Student: The target is a Gp49 family protein from Brucella, possibly just one domain of it: MSKEYEAQVDRMIKDAGLTAPRVTPEHIDSLIVDKTFTVLPSGKVMVCEITLKNGFTVRGEASAVSKENFNEEIGRKVSFDKARAQIWPLEGYRLQNDLYIANLPE

The starting antibody Fv is: VH: QVQLQESGPGLVQPSQSLSITCTVSGFSDNLGHIHWVRQSPGKGLEWLGVIFIGDSTNYNAAFISRLSISKDNSKSQVFFKMNSLQTNDTAIYFCVRLDPGYVAMDYWGQGTLVTVSA VL: DVLMTQTPLSLPVSLGDQASISCRSSQTLLDYGGEIYLEWYLQKPGQSPKLLIYKVSNLASGVPDRFSGSGSGTDFTLKISRVEAADLGVYYCFQDYDLRYTFGGGTKLEIK

The two are predicted to dock like this:
């Protein structure tokens, strides 16, 4: 999910006055404690590994059809964006579970 | 060893913009979450904003209309810009790295004094 | 916004005394995950602030065990069991509720 799309949705939520708990881009990014990049042996693939605050990890990859078209700056951006996208469903599940537990009968 | 150093203008005239550069050393791959905090005699410490490892930002609501934070990972620098300064913006400005891992750690710059005076 | 009120503003002590500093928030700091992100910082004269306690009660690296933190909900306390000269300075509480960061107004610990 692109940062441009994230920004558009966030504005729509704020314009509608929706204030219930939700996962935001800022919350996602606040959970990241490290990111690393590795070019795989083919020279055509970069993998980003993101480490989260709780020690869990997510990964994303960027690849080119040929080694000649591989660009490290683009590879870092694309692989990071793909790794970051994996955090959203994890945090969605966590928030839903937290809200469920918070509403259980005593 | 992680070190942060602020570089700013010292003196600014009212209504002008403030630009401060935070240079982070001791890491090669990421800067961490970089917060900006100022300190004035009347208000003590005041949180201004943060830029996260993932490049998103969050700002103190009182400053959001005139504050922007950006960074250049290749230069290990974070940039603080605040528009429309007034005399009550006179303060020491800090950049702060907060490491959010399992054990909280903090790294503060020495601070840079910014005086807003005609 | 979350307002943080510290008391007292100034706390004169003799070395060896016990000291207690209070911080109160305008709303609960307990998030839906059951965590409270409340920190204490000490700024010694002429220095930058330094973390003492995180998540209410956990000592930061290198902080002696004469420091302790406690509290819940809206009321938080920092205690020093035996004040030493190195403990003098201004103490700030700091909170992170939903990425809305706020410092308290500070408490100056000083010699009588």
């Amino acid at each position: 999910m692109s940062k441009e799309y994230e920004a558009q949705v966030d504005r729509m939520i704020k314009d509608a006055g929706l204030t219930a708990p939700r996962v935001t881009p800022e919350h996602i990014d606040s959970l990241i404690v490290d990111k690393t990049f590795t070019v795989l042996p083919s020279g055509k693939v970069m993998v980003c590994e993101i480490t989260l605050k709780n020690g869990f990890t997510v990964r994303g990859e960027a690849s080119a059809v040929s080694k000649e078209n591989f660009n490290e700056e683009i590879g870092r951006k694309v692989s990071f964006d793909k790794a970051r996208a994996q955090i959203w469903p994890l945090e969605g599940y966590r928030l839903q579970n937290d809200l469920y537990i918070a509403n259980l009968p005593e | 060893q992680v070190q942060l150093q602020e570089s700013g203008p010292g003196l600014v005239q009212p209504s002008q913009s403030l630009s401060i550069t935070c240079t982070v050393s001791g890491f090669s791959d990421n800067l961490g979450h970089i917060h900006w905090v100022r300190q004035s005699p009347g208000k003590g410490l005041e949180w201004l904003g943060v830029i996260f490892i993932g490049d998103s930002t969050n700002y103190n609501a009182a400053f959001i209309s005139r504050l922007s934070i950006s960074k250049d990972n290749s230069k290990s620098q974070v940039f603080f810009k605040m528009n429309s300064l007034q005399t009550n913006d006179t303060a020491i400005y800090f950049c702060v790295r907060l490491d959010p891992g399992y054990v909280a750690m903090d790294y503060w710059g020495q601070g840079t004094l910014v005086t807003v005076s005609a | 916004d979350v307002l943080m009120t510290q008391t007292p503003l100034s706390l004169p002590v003799s070395l060896g005394d016990q000291a207690s500093i209070s911080c109160r928030s305008s709303q609960t700091l307990l998030d839906y995950g059951g965590e409270i992100y409340l920190e204490w910082y000490l700024q010694k004269p002429g220095q930058s602030p330094k973390l003492l306690i995180y998540k209410v009660s956990n000592l930061a690296s290198g902080v002696p065990d004469r420091f302790s933190g406690s509290g819940s909900g809206t009321d938080f306390t920092l205690k020093i069991s035996r004040v030493e000269a190195a403990d003098l300075g201004v103490y700030y509480c700091f909170q992170d509720y939903d990425l809305r960061y706020t410092f308290g107004g500070g408490t100056k610990l000083e010699i009588k």

Where does it sit?

Tutor: Across a helical stretch holding target Glu26, Asp29 and Ser30, and the strand running from Val33 to Lys35. Binder residues carry HC or LC, for heavy or light chain, and unlabelled residues are the target's. Numbering is sequential along each chain. Every structure and binding effect here is inferred by computation, not observed.

Student: What does LC Leu99Ile do?

Tutor: It gives a poorer predicted binder. In CDR-L3, the leucine rests against Glu26, His27 and Ser30, and with isoleucine no reliable pose emerges. Branching nearer the backbone may suit this helical surface less well. The start remains the running best.

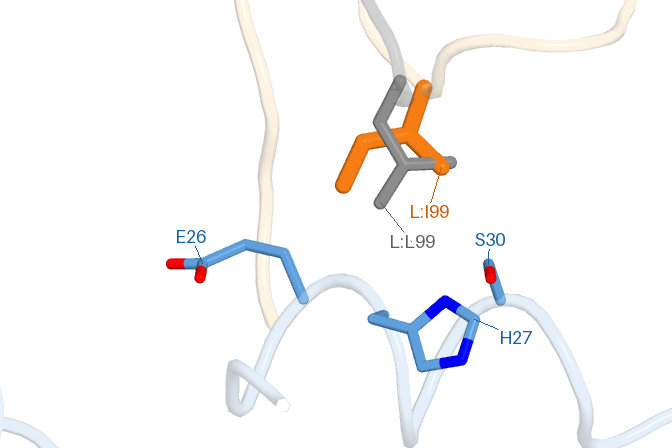
LC Leu99Ile beside Glu26, His27 and Ser30, with the old side chain gray, the new one orange and target residues blue. Only one of the repeated predictions is pictured each time, with dashes for its possible hydrogen bonds; the text goes by what most predictions agree on, which may be fewer bonds.

Student: And HC His33Asp + LC Arg100Lys?

Tutor: The pair is predicted to bind far more weakly and is dropped. HC His33, in CDR-H1, hydrogen-bonds to the backbone of Ser30 and Ile32, while LC Arg100 has no steady contact. The variant cannot be placed confidently. Aspartate cannot donate to backbone carbonyls, a plausible but unisolated cause.

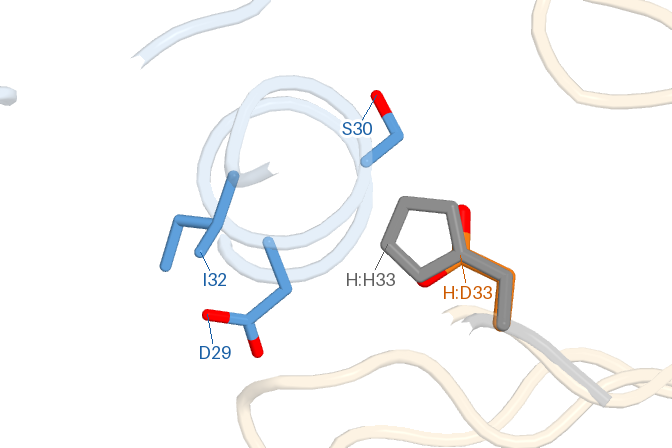
HC His33Asp near Asp29, Ser30 and Ile32, overlaid on the earlier pose.

Student: How about HC Asn30His + HC Tyr102Phe?

Tutor: This is a better predicted binder and becomes the running best. HC His30 keeps asparagine's hydrogen bond to Asp34 and adds packing against Asp34 and Lys35. In CDR-H3, HC Phe102 gives up tyrosine's bonds to the Asn54 and Gly55 backbone. The histidine ring may cover the strand better, but the changes share the credit.

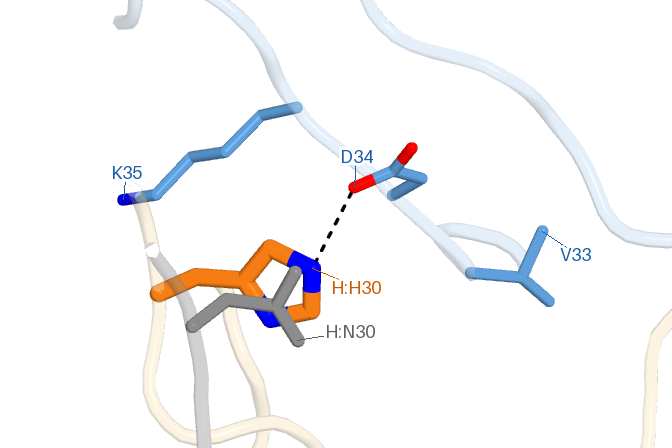
HC Asn30His beside Val33, Asp34 and Lys35.

Student: What about HC Ser56Ala + LC Tyr32Ser?

Tutor: It is predicted to bind more weakly, so neither stays. In CDR-H2, HC Ala56 keeps a backbone hydrogen bond to Asp29 but lacks the hydroxyl for the side-chain bond. In CDR-L1, LC Ser32 loses tyrosine's packing on target Pro21 and Leu99. Either loss could matter.

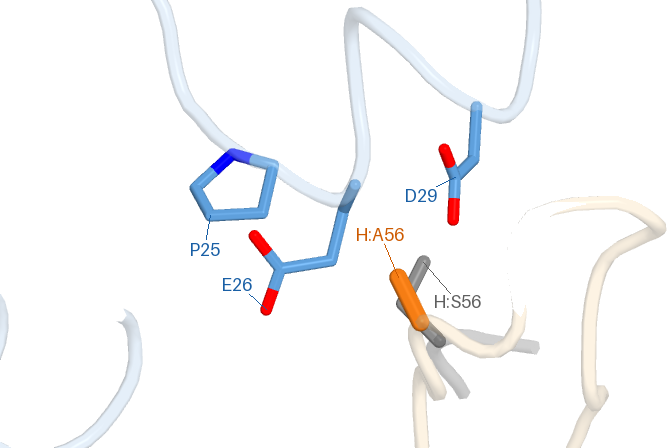
HC Ser56Ala beside Pro25, Glu26 and Asp29.

Student: And HC Phe52Tyr + HC Ile53Ala?

Tutor: That makes a much poorer predicted binder, with no dependable pose, and it is discarded. HC Phe52 lies on the helix at Glu26, Asp29 and Ser30, and HC Ile53 on Ile32, Val33 and Lys35. The added hydroxyl may crowd the helix, or alanine may leave a gap over the strand.

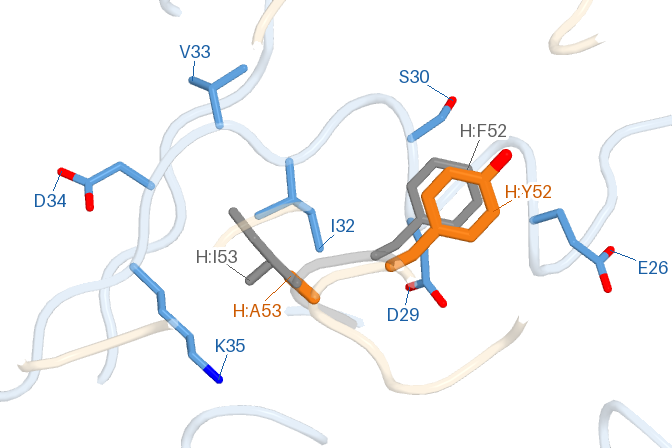
HC Phe52Tyr + HC Ile53Ala near Asp29, Ser30, Ile32 and Lys35, overlaid on the earlier pose.

Student: What comes of HC His33Asn + HC Thr57Lys + LC Tyr32Arg + LC Arg100Lys?

Tutor: The combination is predicted to bind more tightly, and all four are carried forward. HC Asn33 preserves the bond to the Ile32 backbone. LC Arg32 trades tyrosine's packing for light contact around Arg94 and Asp98. HC Lys57 only brushes Glu26, as threonine did, and LC Lys100 has no steady partner. Elsewhere, HC Ile53 reaches Phe80. No single change can be credited.

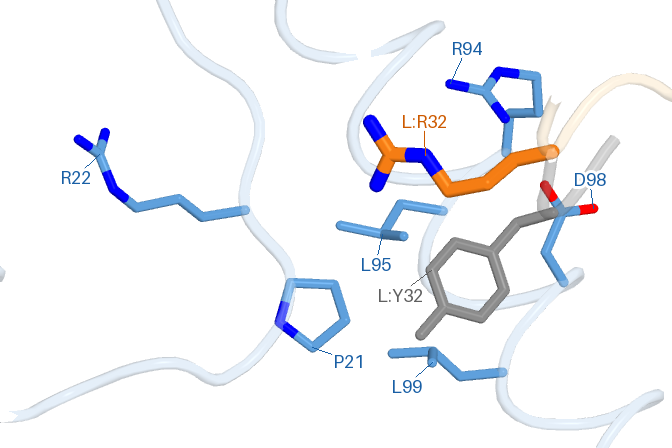
LC Tyr32Arg near Pro21, Arg94, Leu95 and Asp98.

Student: What does LC Asp96Glu do?

Tutor: It yields a far poorer predicted binder and is not kept. Neither acid steadily touches the target here, yet the pose shifts and HC Gly54 loses a backbone bond to Lys3. The longer side chain may disturb CDR-L3, but its contacts do not explain the drop.

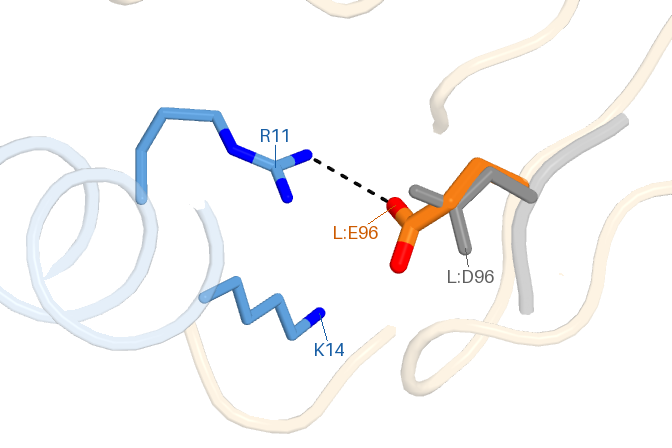
LC Asp96Glu with Arg11 and Lys14, the old binder overlaid on the new pose.

Student: And HC His30Asn + HC Phe102Tyr + LC Arg32Tyr + LC Lys100Arg?

Tutor: This set is predicted to bind much more weakly, so the running best stands. The variant has no trustworthy pose. It gives up HC His30, which grips Asp34 and Lys35, and HC Phe102, which now lies against Thr51 and Gly55. All four changes restore starting residues, so HC Asn33 and HC Lys57 appear insufficient by themselves.

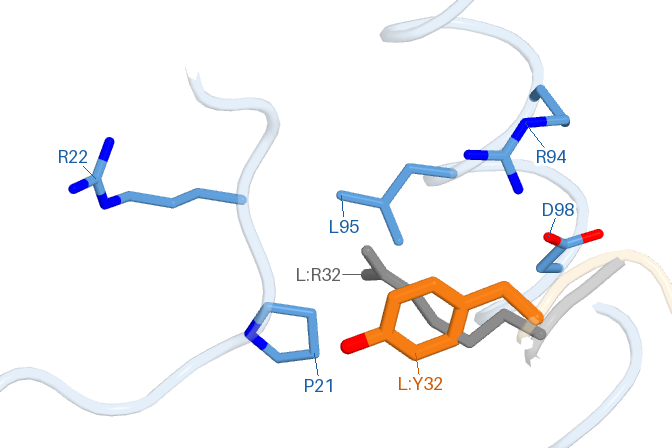
LC Arg32Tyr near Pro21, Arg94 and Asp98, overlaid on the earlier pose.

Student: What about HC Asp106Gly?

Tutor: It is a better predicted binder, and the new running best. Neither residue has a steady target contact, but HC His30 gains a bond to the Lys35 backbone, HC Ile53 packs on Asp34, and HC Leu98 meets Val33. Glycine at the base of CDR-H3 may let the loops settle closer to the strand.

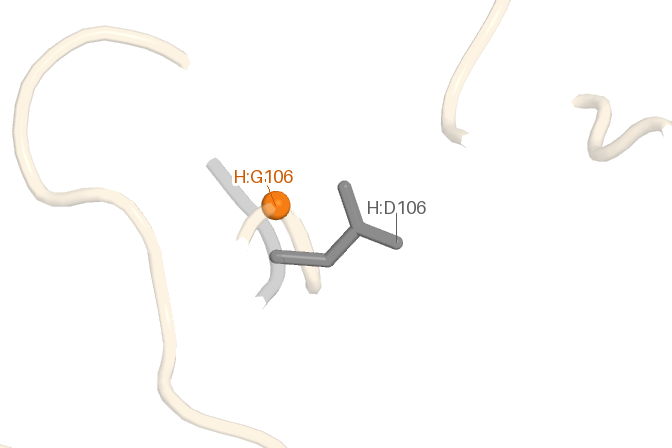
HC Asp106Gly, with no target residue near enough to draw.

Student: And HC Ile53Ser + HC Gly54Arg?

Tutor: Together they are predicted to bind far more weakly and are set aside. HC Ile53 covers Ile32 through Lys35 plus Phe80, while HC Gly54 grazes Lys3, Asp29, Phe80 and Arg84. The variant's placement is uncertain. Serine removes nonpolar bulk, and arginine adds bulk and charge near basic residues, so either could be responsible.

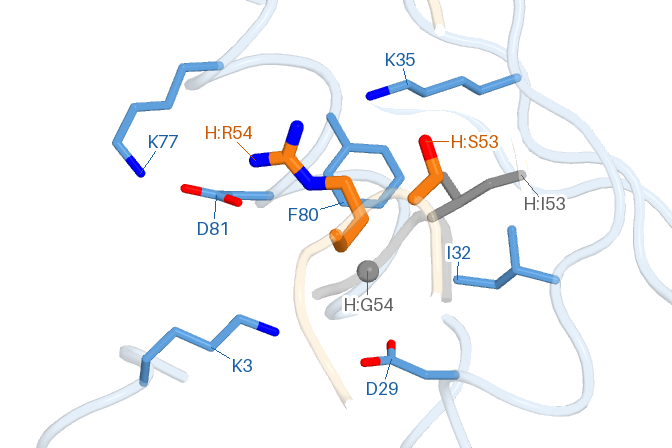
HC Ile53Ser + HC Gly54Arg near Lys3, Ile32, Lys35 and Phe80, overlaid on the earlier pose.

Student: How does HC Asn33Asp + HC Gly54Arg fare?

Tutor: It is a much poorer predicted binder, lacks a reliable pose and is dropped. Aspartate removes the amide that probably donates to the Ile32 backbone, and arginine replaces the glycine beside Phe80 and Arg84. Both residues appear in earlier weak pairs, but neither is tested alone.

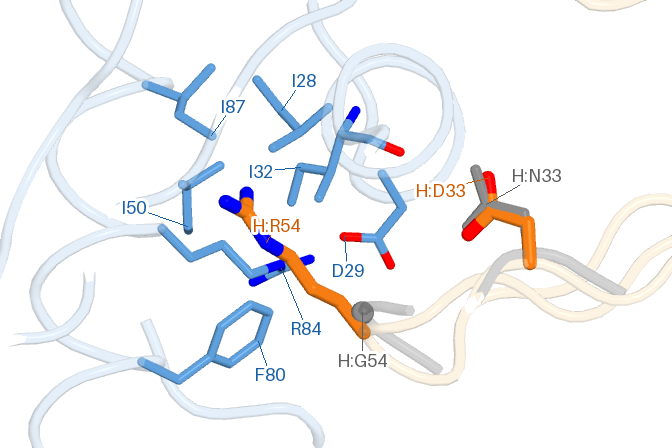
HC Asn33Asp + HC Gly54Arg near Asp29, Ile32, Phe80 and Arg84, overlaid on the earlier pose.

Student: What about HC Ile53Val + HC Asp55Leu?

Tutor: The variant is predicted to bind much more weakly and is not retained. HC Val53 still meets Ile32, Lys35 and Phe80 but loses Val33 and Asp34. HC Leu55 skims Lys3 and Asp29 as aspartate did, without the charge. Thinner strand packing would fit the weak alanine and serine variants, though each has a companion change.

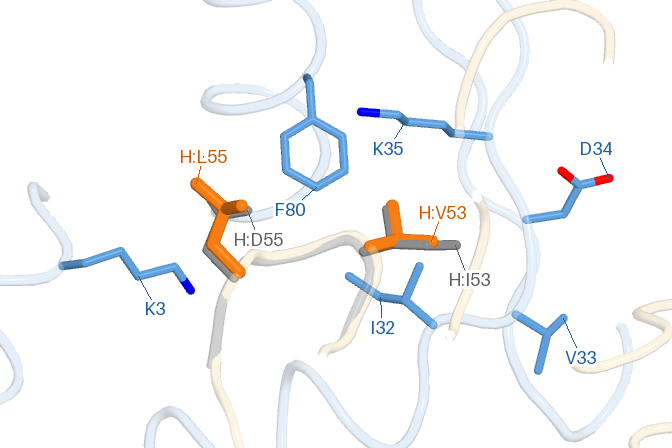
HC Ile53Val + HC Asp55Leu near Lys3, Ile32 through Lys35, and Phe80.

Student: And HC Lys57Thr + HC Phe102Tyr?

Tutor: This step gives a better predicted binder, which takes over as the running best. Both residues at HC 57 just graze Glu26, and neither ring at HC 102 now has a steady contact. LC Arg32 comes close to the like-charged Arg94, so the contacts leave the gain unexplained. Both changes are reversions, showing that a change carried in a successful group need not be worth keeping.

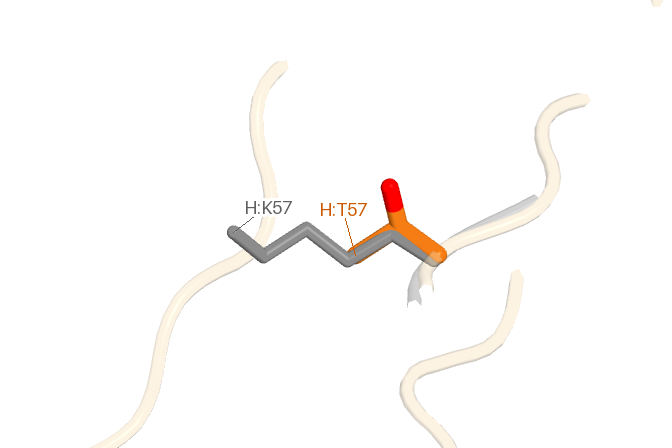
HC Lys57Thr, with no target residue near enough to draw.

Student: What does HC Asp29Glu do?

Tutor: It is predicted to bind about as tightly, and the running best keeps aspartate. That CDR-H1 residue packs on Phe37, whereas glutamate only brushes Phe37 and Arg76. The position seems to tolerate either acid.

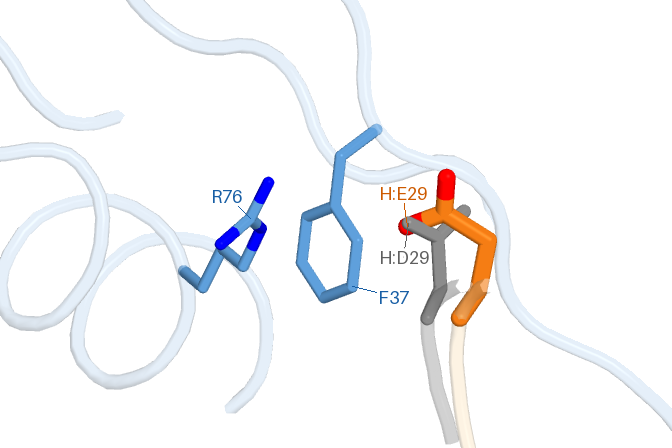
HC Asp29Glu beside Phe37 and Arg76.

Student: And HC Gly54Asp?

Tutor: That is a far poorer predicted binder, so glycine stays. Aspartate forms salt bridges with Lys3 and Arg84 and packs on Phe80, but sits close to the like-charged target Asp29. Meanwhile HC Ser56 loses its backbone bond to Asp29, and HC Val103 leaves Val33. The new contacts apparently cost more than they bring.

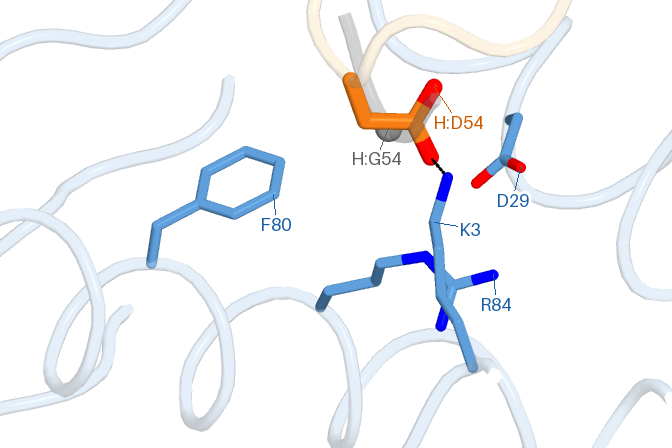
HC Gly54Asp among Lys3, Asp29, Phe80 and Arg84.

Student: What about HC Gly54Lys?

Tutor: It is predicted to bind far more weakly and is dropped. Lysine packs on Asp29, Phe80 and Arg84, but the same HC Ser56 and HC Val103 contacts vanish, along with a salt bridge from LC Arg32 to Asp98. Since both charges fare badly, the position probably needs glycine's small size or backbone freedom.

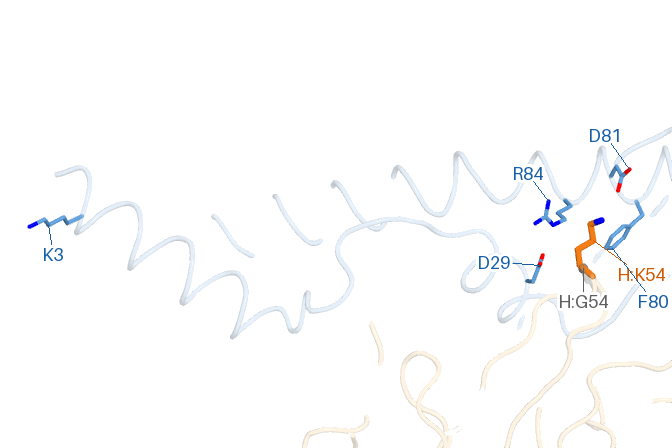
HC Gly54Lys among Lys3, Asp29, Phe80, Asp81 and Arg84.

Student: Which design is best overall?

Tutor: The one carrying HC Asn30His + HC His33Asn + HC Asp106Gly + LC Tyr32Arg + LC Arg100Lys. It is a far better predicted binder than the start, with a confidently modelled interface: VH: QVQLQESGPGLVQPSQSLSITCTVSGFSDHLGNIHWVRQSPGKGLEWLGVIFIGDSTNYNAAFISRLSISKDNSKSQVFFKMNSLQTNDTAIYFCVRLDPGYVAMGYWGQGTLVTVSA VL: DVLMTQTPLSLPVSLGDQASISCRSSQTLLDRGGEIYLEWYLQKPGQSPKLLIYKVSNLASGVPDRFSGSGSGTDFTLKISRVEAADLGVYYCFQDYDLKYTFGGGTKLEIK

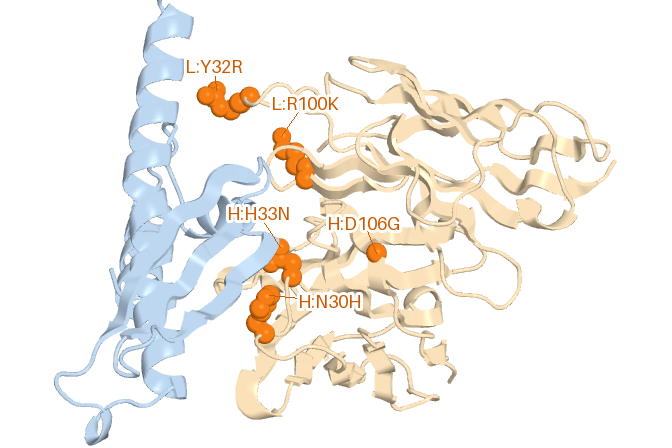
The whole final complex, target pale blue and binder pale orange, with side chains that differ from the start as orange spheres.

Student: So what does this target want from a binder?

Tutor: The predictions favor close coverage of Ile32 through Lys35: a full-sized nonpolar isoleucine at HC 53, a ring that bonds and packs at HC 30, and a hydrogen-bond donor at HC 33, with HC Leu98, HC Pro100 and HC Val103 around Val33. On the helix, they favor HC Phe52 and LC Leu99 for packing, and the HC Ser56 hydroxyl for Asp29. In the final model, LC Arg32 pairs with Asp98 and LC Asp96 with Lys53.

The clearest evidence comes from single changes, which favor glycine at HC 54 and HC 106 and argue against glutamate at LC 96 or isoleucine at LC 99. Less certainly, the predictions disfavor shrinking HC Ile53 or putting an acid at HC 33, and they warn against new salt bridges that displace existing contacts.